How does an antibody grip a surface where greasy side chains, acidic groups and exposed backbone lie side by side? That is the problem posed by this site on UPF0434 protein CBD16_10100, from Pseudomonadota. Its isoleucines and leucines invite burial, but any polar group covered along with them gives up water and needs a new partner.

Target sequence: MKKDSKDSFDVSLLDIIVCPVTKEKLSYDKKNNELLSSKANLAFPIKEGIPILLLEEARKISRS

Starting antibody Fv: VH: EVQLVESGGGLVQPGGSLRLSCAASGFNIYYALMNWVRQAPGKGLEWVSWILLPADFMYYADSVKGRFTISRDNAKNSLSLQMNSLRDEDTAVYYCARRKLNVPDGGSMVWGQGTTVTVSS VL: DIQMTQSPSSVSASVGDRVTITCRASQGIRNGLAWYQQKPGKAPKFLIYAASSLQSGVPSRFSGSGSGTDFTLTISSLQPEDFATYYCLQYSTASHTFGGGTKVEIK

Co-folded model of the target and the binder:
């Protein structure tokens, strides 16, 4: 199981964590390794498999 | 090496309070889902509470809501459980347990050796 | 809150027997289920996560199956060191729940 190398996000956490702003479920963006809050237009980073659910660390999603 | 050492157990009267501590070494509790789990004498395991870092989400079993408070001290790398309004049914060995947030073995817990709380008249 | 009904509560078995333990969740939990082994006076030992994924270092005679609400732990050929109490844990929701345990005893 080579895809289980260290620092991977545990997707089971999606069932117990929520966006700190909207309180809605987050979705996992595997390509960018981020947790997305579409209602808040925020992407929360995942660092070494650890979700960083802090507003000041979030990237704003732009629709241009 | 990961180690968890619980302390603060003892004998207390019903209605009393007790504060448990869990000293962690070998990892940073900020990056873990930290748990308290208890086991009454001759009974099964019962999950009590967890705290998730870095978001400070906390959840409690219905049996302890309003009476127990889970907390952490990142500077001391320690976890605490404040237990108020103790009842006979709170008598148990209390384990501190770390759940890794990342794979390959996400969902696994590393356990301490436990500290015993006895609530009796 | 999700209730986990574990059965049987105990089983008497001999070395070499196939032992099957079940857990039933009161609601769907997909594959958010783990299995633990506990010997007297010791902290529990992790066996299986995600219903069927075997932890590194756990003997291959242990296997897990199921999804949704019905889950099974199987020990294909019981060994002397397998006499213990086994617990399931659902971790699919914020409120985590252990099953009641199954004591596997020597006959």

Antibody residues are marked VH or VL and numbered sequentially along each chain, without a standard antibody scheme. Every structure and every effect described here comes from computational prediction, and none is measured. Each candidate is compared with the parent sequence, meaning the best design up to that point.

Q: What does VL p.Ser92Tyr do in CDR-L3?

A: Predicted affinity stays about the same, and the edit is not kept. The serine only grazes target Asp15 and Ile16, and the tyrosine only grazes target Ser12. Elsewhere, VH Phe57 gains packing against target Leu53, while VH Val103 loses its backbone hydrogen bond to target Ser8 and VL Arg30 loses its salt bridge to target Asp15.

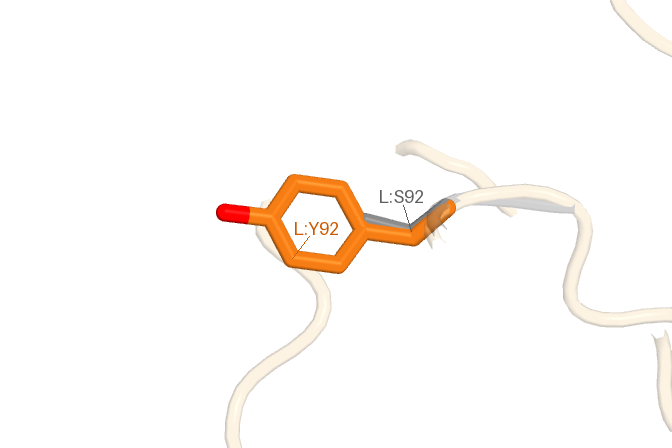
VL p.Ser92Tyr, with the old binder laid onto the new pose, the old side chain gray and the new one orange; target residues, blue in the close-ups, are too distant to be drawn here. Here and below, any dashes link polar atoms that lie close in one sampled model; a bond that most other predictions lack is treated as absent in the text.

Q: How does VH p.Pro54Thr fare in CDR-H2?

A: Predicted affinity increases, and this candidate becomes the parent sequence. Proline rests against target Ile52. Threonine keeps that contact, hydrogen-bonds to the backbone of target Pro51, and pairs its own backbone with that of target Leu53. VH Asn102 also picks up packing against target Ile50. Proline has no amide hydrogen and restricts the chain, so replacing it may let the loop settle more closely along this stretch of the target.

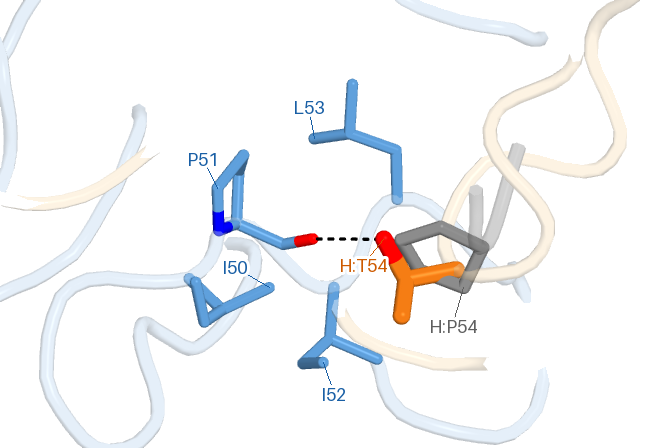
VH p.Pro54Thr beside target Ile50, Pro51, Ile52 and Leu53.

Q: What happens when VH p.Asn102Gln lengthens an amide in CDR-H3?

A: There is little change in predicted affinity, so asparagine stays. It hydrogen-bonds to target Asp7 and the backbone of target Glu48, and lies against target Asp7, Gly49 and Ile50. Glutamine retains only the Ile50 contact. VH Leu101 also loses its packing on target Ile50, while VL Ala94 gains some on target Ile16. The lost hydrogen bonds may be worth little more than bonds to water.

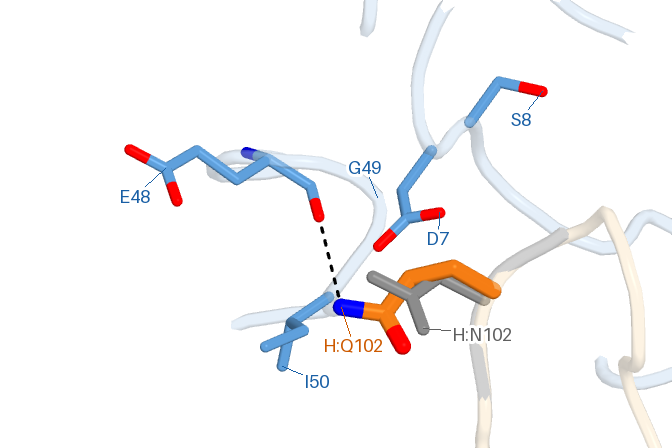
VH p.Asn102Gln with target Asp7, Ser8, Glu48, Gly49 and Ile50.

Q: And VH p.Phe57Gln, which trades a ring for an amide in CDR-H2?

A: This edit is predicted to boost binding and is carried forward. In the parent sequence, the phenylalanine only brushes target Ile16. Glutamine packs against target Ile17 and hydrogen-bonds to the backbone of target Val18, which a phenyl ring cannot do. Satisfying a backbone group among hydrophobic residues is a plausible source of the gain. Elsewhere, the starting design's salt bridge from VH Arg99 to target Asp10 reappears, and VH Val103 stops packing against that aspartate.

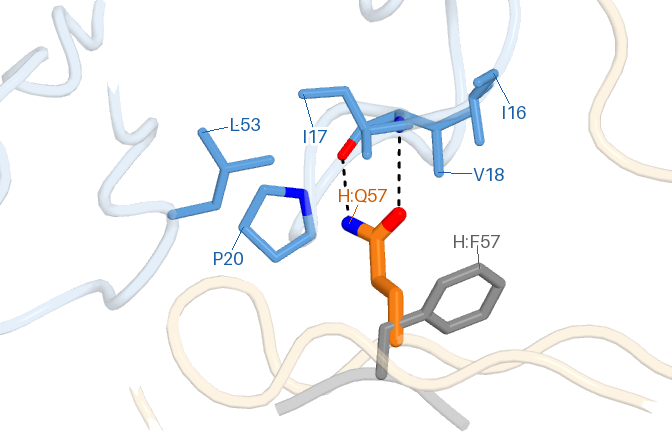
VH p.Phe57Gln among target Ile16, Ile17, Val18, Pro20 and Leu53.

Q: What is the effect of VL p.Ala94Tyr in CDR-L3?

A: Predicted affinity decreases, and the parent sequence stands. Both residues make only glancing contact with target Asp15 and Ile16, so the contacts do not explain the loss. The rigid ring may simply be awkward to accommodate.

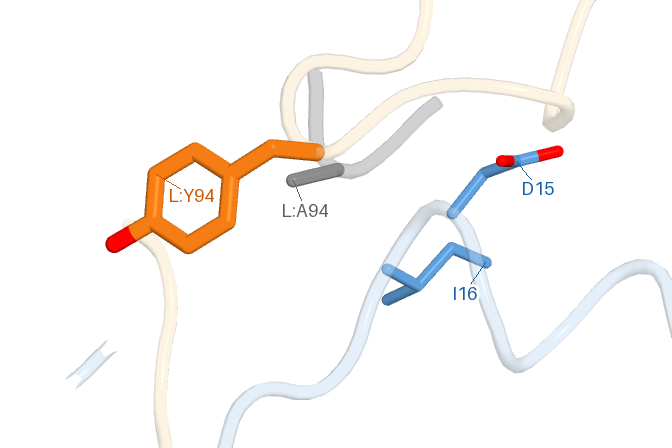
VL p.Ala94Tyr near target Asp15 and Ile16.

Q: What follows from VH p.Thr54Phe in CDR-H2?

A: The edit is predicted to diminish binding and is dropped. Threonine sits against target Ile50 and Ile52 and makes hydrogen bonds to the target backbone at Pro51 and Leu53. Phenylalanine touches target Ile50 and Pro51 but gives up Ile52 and both bonds, although VH Val103 regains contact with target Asp10. The ring is probably too bulky for the close approach that threonine allows.

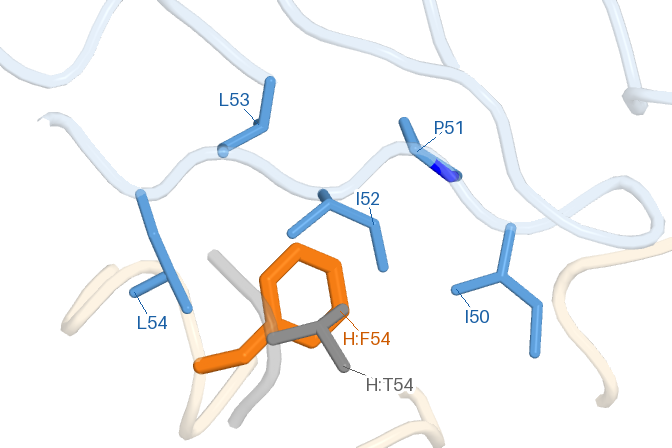
VH p.Thr54Phe alongside target Ile50, Pro51, Ile52, Leu53 and Leu54.

Q: How does VH p.Thr54Ile behave at the same position?

A: Predicted affinity is essentially unchanged, and threonine is retained. Isoleucine keeps the packing against target Ile52 but lacks the Ile50 contact and both hydrogen bonds. Meanwhile, VH Leu101 meets target Pro51, and the backbones of VH Asn102 and VH Gly106 hydrogen-bond to target Ser8 and Asp10, respectively. These gains may compensate, or the beta-branched shape shared by threonine and isoleucine may matter more than the bonds.

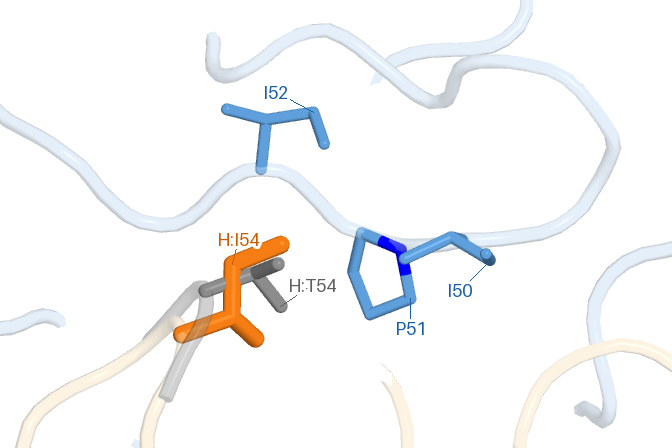
VH p.Thr54Ile with target Ile50, Pro51 and Ile52.

Q: What comes of adding a side chain to CDR-L1 with VL p.Gly32Val?

A: Predicted affinity increases, and valine joins the parent sequence. Glycine has no consistent contact with the target, whereas valine lightly touches target Ser12 and Asp15. So slight a contact hardly explains the gain. Valine may also fill space at the edge of the interface or make the loop less flexible.

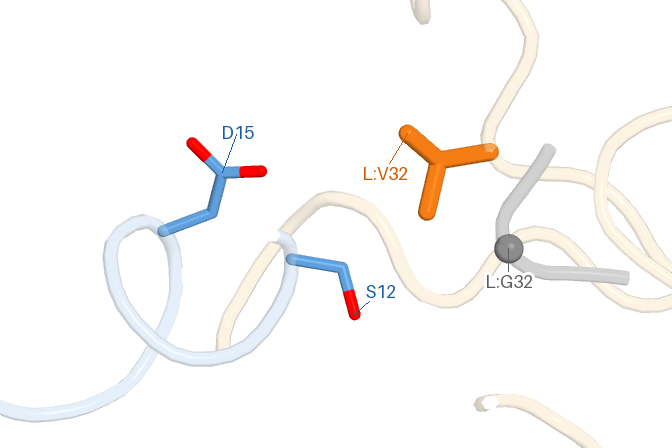
VL p.Gly32Val near target Ser12 and Asp15.

Q: What does VL p.Arg30Lys, also in CDR-L1, do?

A: It leaves predicted affinity about level, and arginine remains. Either residue forms a salt bridge with target Asp15, which suggests that this carboxylate accepts both kinds of positive group.

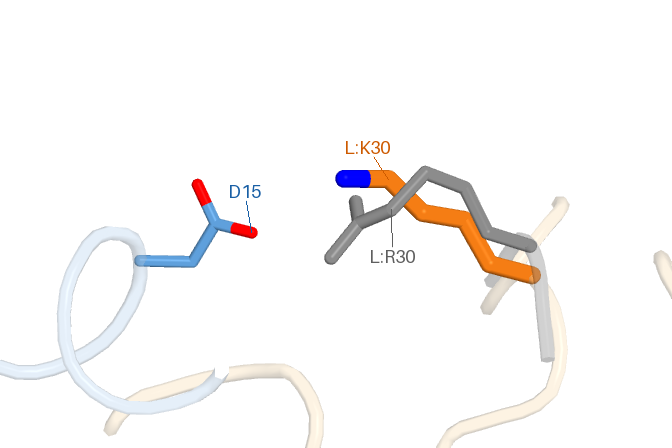
VL p.Arg30Lys with target Asp15.

Q: How does the design respond to VH p.Arg99Pro in CDR-H3?

A: Predicted affinity decreases sharply, and the candidate is set aside. Arginine forms a salt bridge with target Asp10 and a hydrogen bond to target Ser12. With proline, the complex cannot be modelled reliably, so no new contacts can be described. Proline removes the charge and the hydrogen-bond donors and may also distort the loop, effects that this candidate cannot separate.

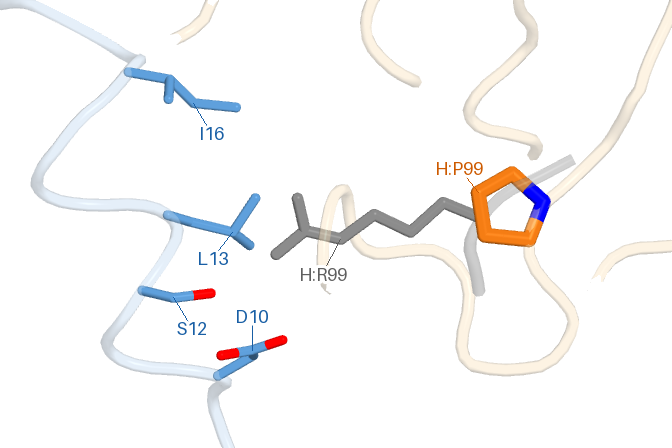
VH p.Arg99Pro laid onto the earlier design's pose, with target Asp10, Ser12, Leu13 and Ile16.

Q: What happens when VL p.Ala94Ser puts a hydroxyl in CDR-L3?

A: Predicted binding holds steady, and alanine is kept. Alanine packs against target Ile16 in this parent sequence, while serine hydrogen-bonds to that residue's backbone. One small interaction appears to replace another of similar value.

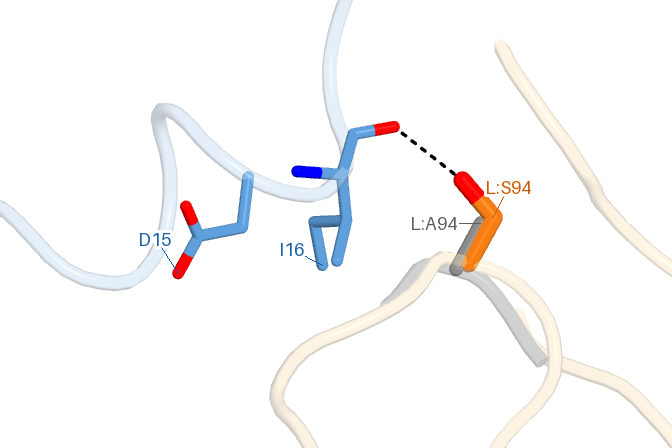
VL p.Ala94Ser beside target Asp15 and Ile16.

Q: What about VL p.Thr93Ser, one residue earlier in that loop?

A: Predicted affinity hardly moves, so the edit is not adopted. Both side chains merely skim target Asp15 and Ile16, and threonine's extra methyl group seems to contribute little.

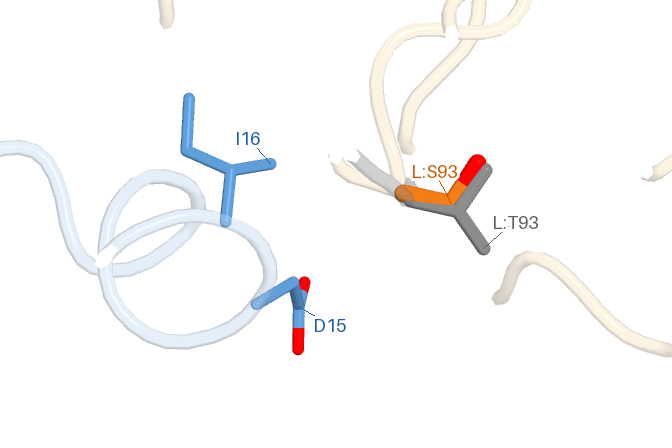
VL p.Thr93Ser near target Asp15 and Ile16.

Q: What does moving a branch point in CDR-H2 with VH p.Leu52Ile do?

A: It is predicted to boost binding, and the candidate becomes the parent sequence. Leucine has marginal contact with target Ile17 and Pro51, and isoleucine with Ile17 alone, so the contacts do not account for the improvement. Branching nearer the backbone might support the shape of the loop that carries VH Thr54 and Gln57.

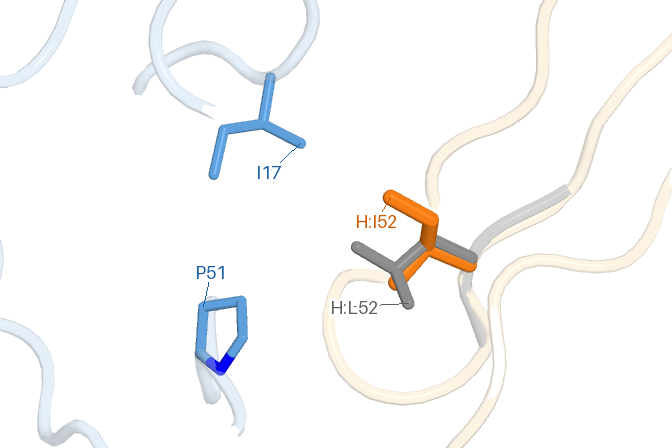
VH p.Leu52Ile with target Ile17 and Pro51.

Q: How does VH p.Gln57Met fare in the same loop?

A: Predicted affinity decreases, and glutamine stays. Methionine lies against target Ile17 and Val18 but loses glutamine's hydrogen bond to the Val18 backbone. The hydrogen bond from VH Arg99 to target Ser12 also disappears, as does packing between VL His96 and target Ile16. With both phenylalanine and methionine trailing glutamine, this position appears to reward a polar tip over purely hydrophobic contact.

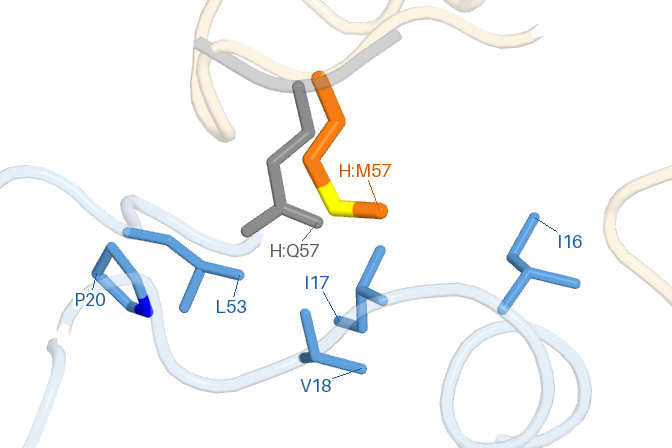
VH p.Gln57Met among target Ile16, Ile17, Val18, Pro20 and Leu53.

Q: What is the effect of VL p.Ala94Met in CDR-L3?

A: Predicted affinity is much the same, and the parent sequence is unchanged. Methionine packs against target Ile16 as alanine does, and its extra length finds no new partner. Its flexibility may explain why it is tolerated where tyrosine is not, although the tyrosine candidate comes from an earlier parent sequence.

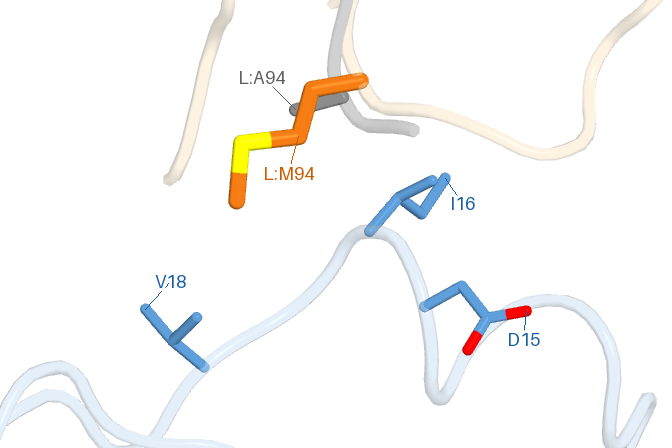
VL p.Ala94Met beside target Asp15, Ile16 and Val18.

Q: Which design is best overall?

A: It combines VH p.Leu52Ile/p.Pro54Thr/p.Phe57Gln with VL p.Gly32Val. Its predicted affinity is far higher than that of the starting design, and its interface is modelled with confidence.

Final antibody Fv: VH: EVQLVESGGGLVQPGGSLRLSCAASGFNIYYALMNWVRQAPGKGLEWVSWIILTADQMYYADSVKGRFTISRDNAKNSLSLQMNSLRDEDTAVYYCARRKLNVPDGGSMVWGQGTTVTVSS VL: DIQMTQSPSSVSASVGDRVTITCRASQGIRNVLAWYQQKPGKAPKFLIYAASSLQSGVPSRFSGSGSGTDFTLTISSLQPEDFATYYCLQYSTASHTFGGGTKVEIK

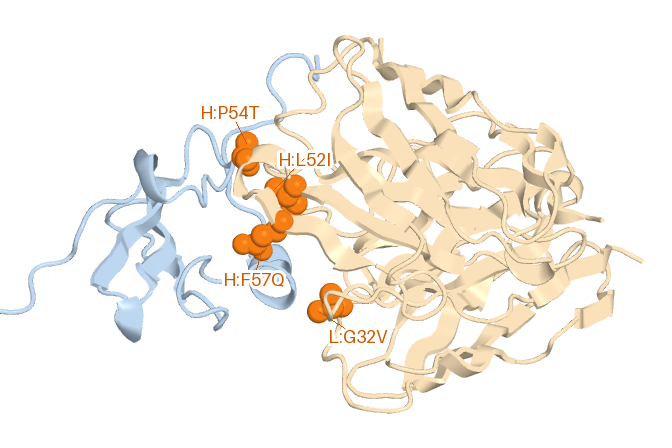
The whole final complex, with the target pale blue, the binder pale orange and the side chains that differ from the start as orange spheres.

Q: What does this target want from a binder?

A: The predictions favor a CDR-H2 that fits closely along the target backbone. That means a compact, beta-branched threonine or isoleucine at VH 54, against target Ile52, and glutamine at VH 57 to reach the backbone of target Val18. They also favor isoleucine at VH 52 and valine at VL 32, possibly for loop shape.

For the acidic residues, the favored design offers VH Arg99 to target Asp10 and a positive charge at VL 30, arginine or equally lysine, to target Asp15. Hydrophobic cover comes from VH Tyr31 and Leu101 on target Ile50, VH Ala55 on target Leu53, and VH Trp50 and VL His96 on target Ile16, though no candidate varies these positions.

VL 92, VL 93 and VH 102 tolerate the replacements tried, and VL 94 accepts alanine, serine or methionine. The predictions disfavor proline at VH 99 above all, along with proline or phenylalanine at VH 54, phenylalanine or methionine at VH 57, and tyrosine at VL 94.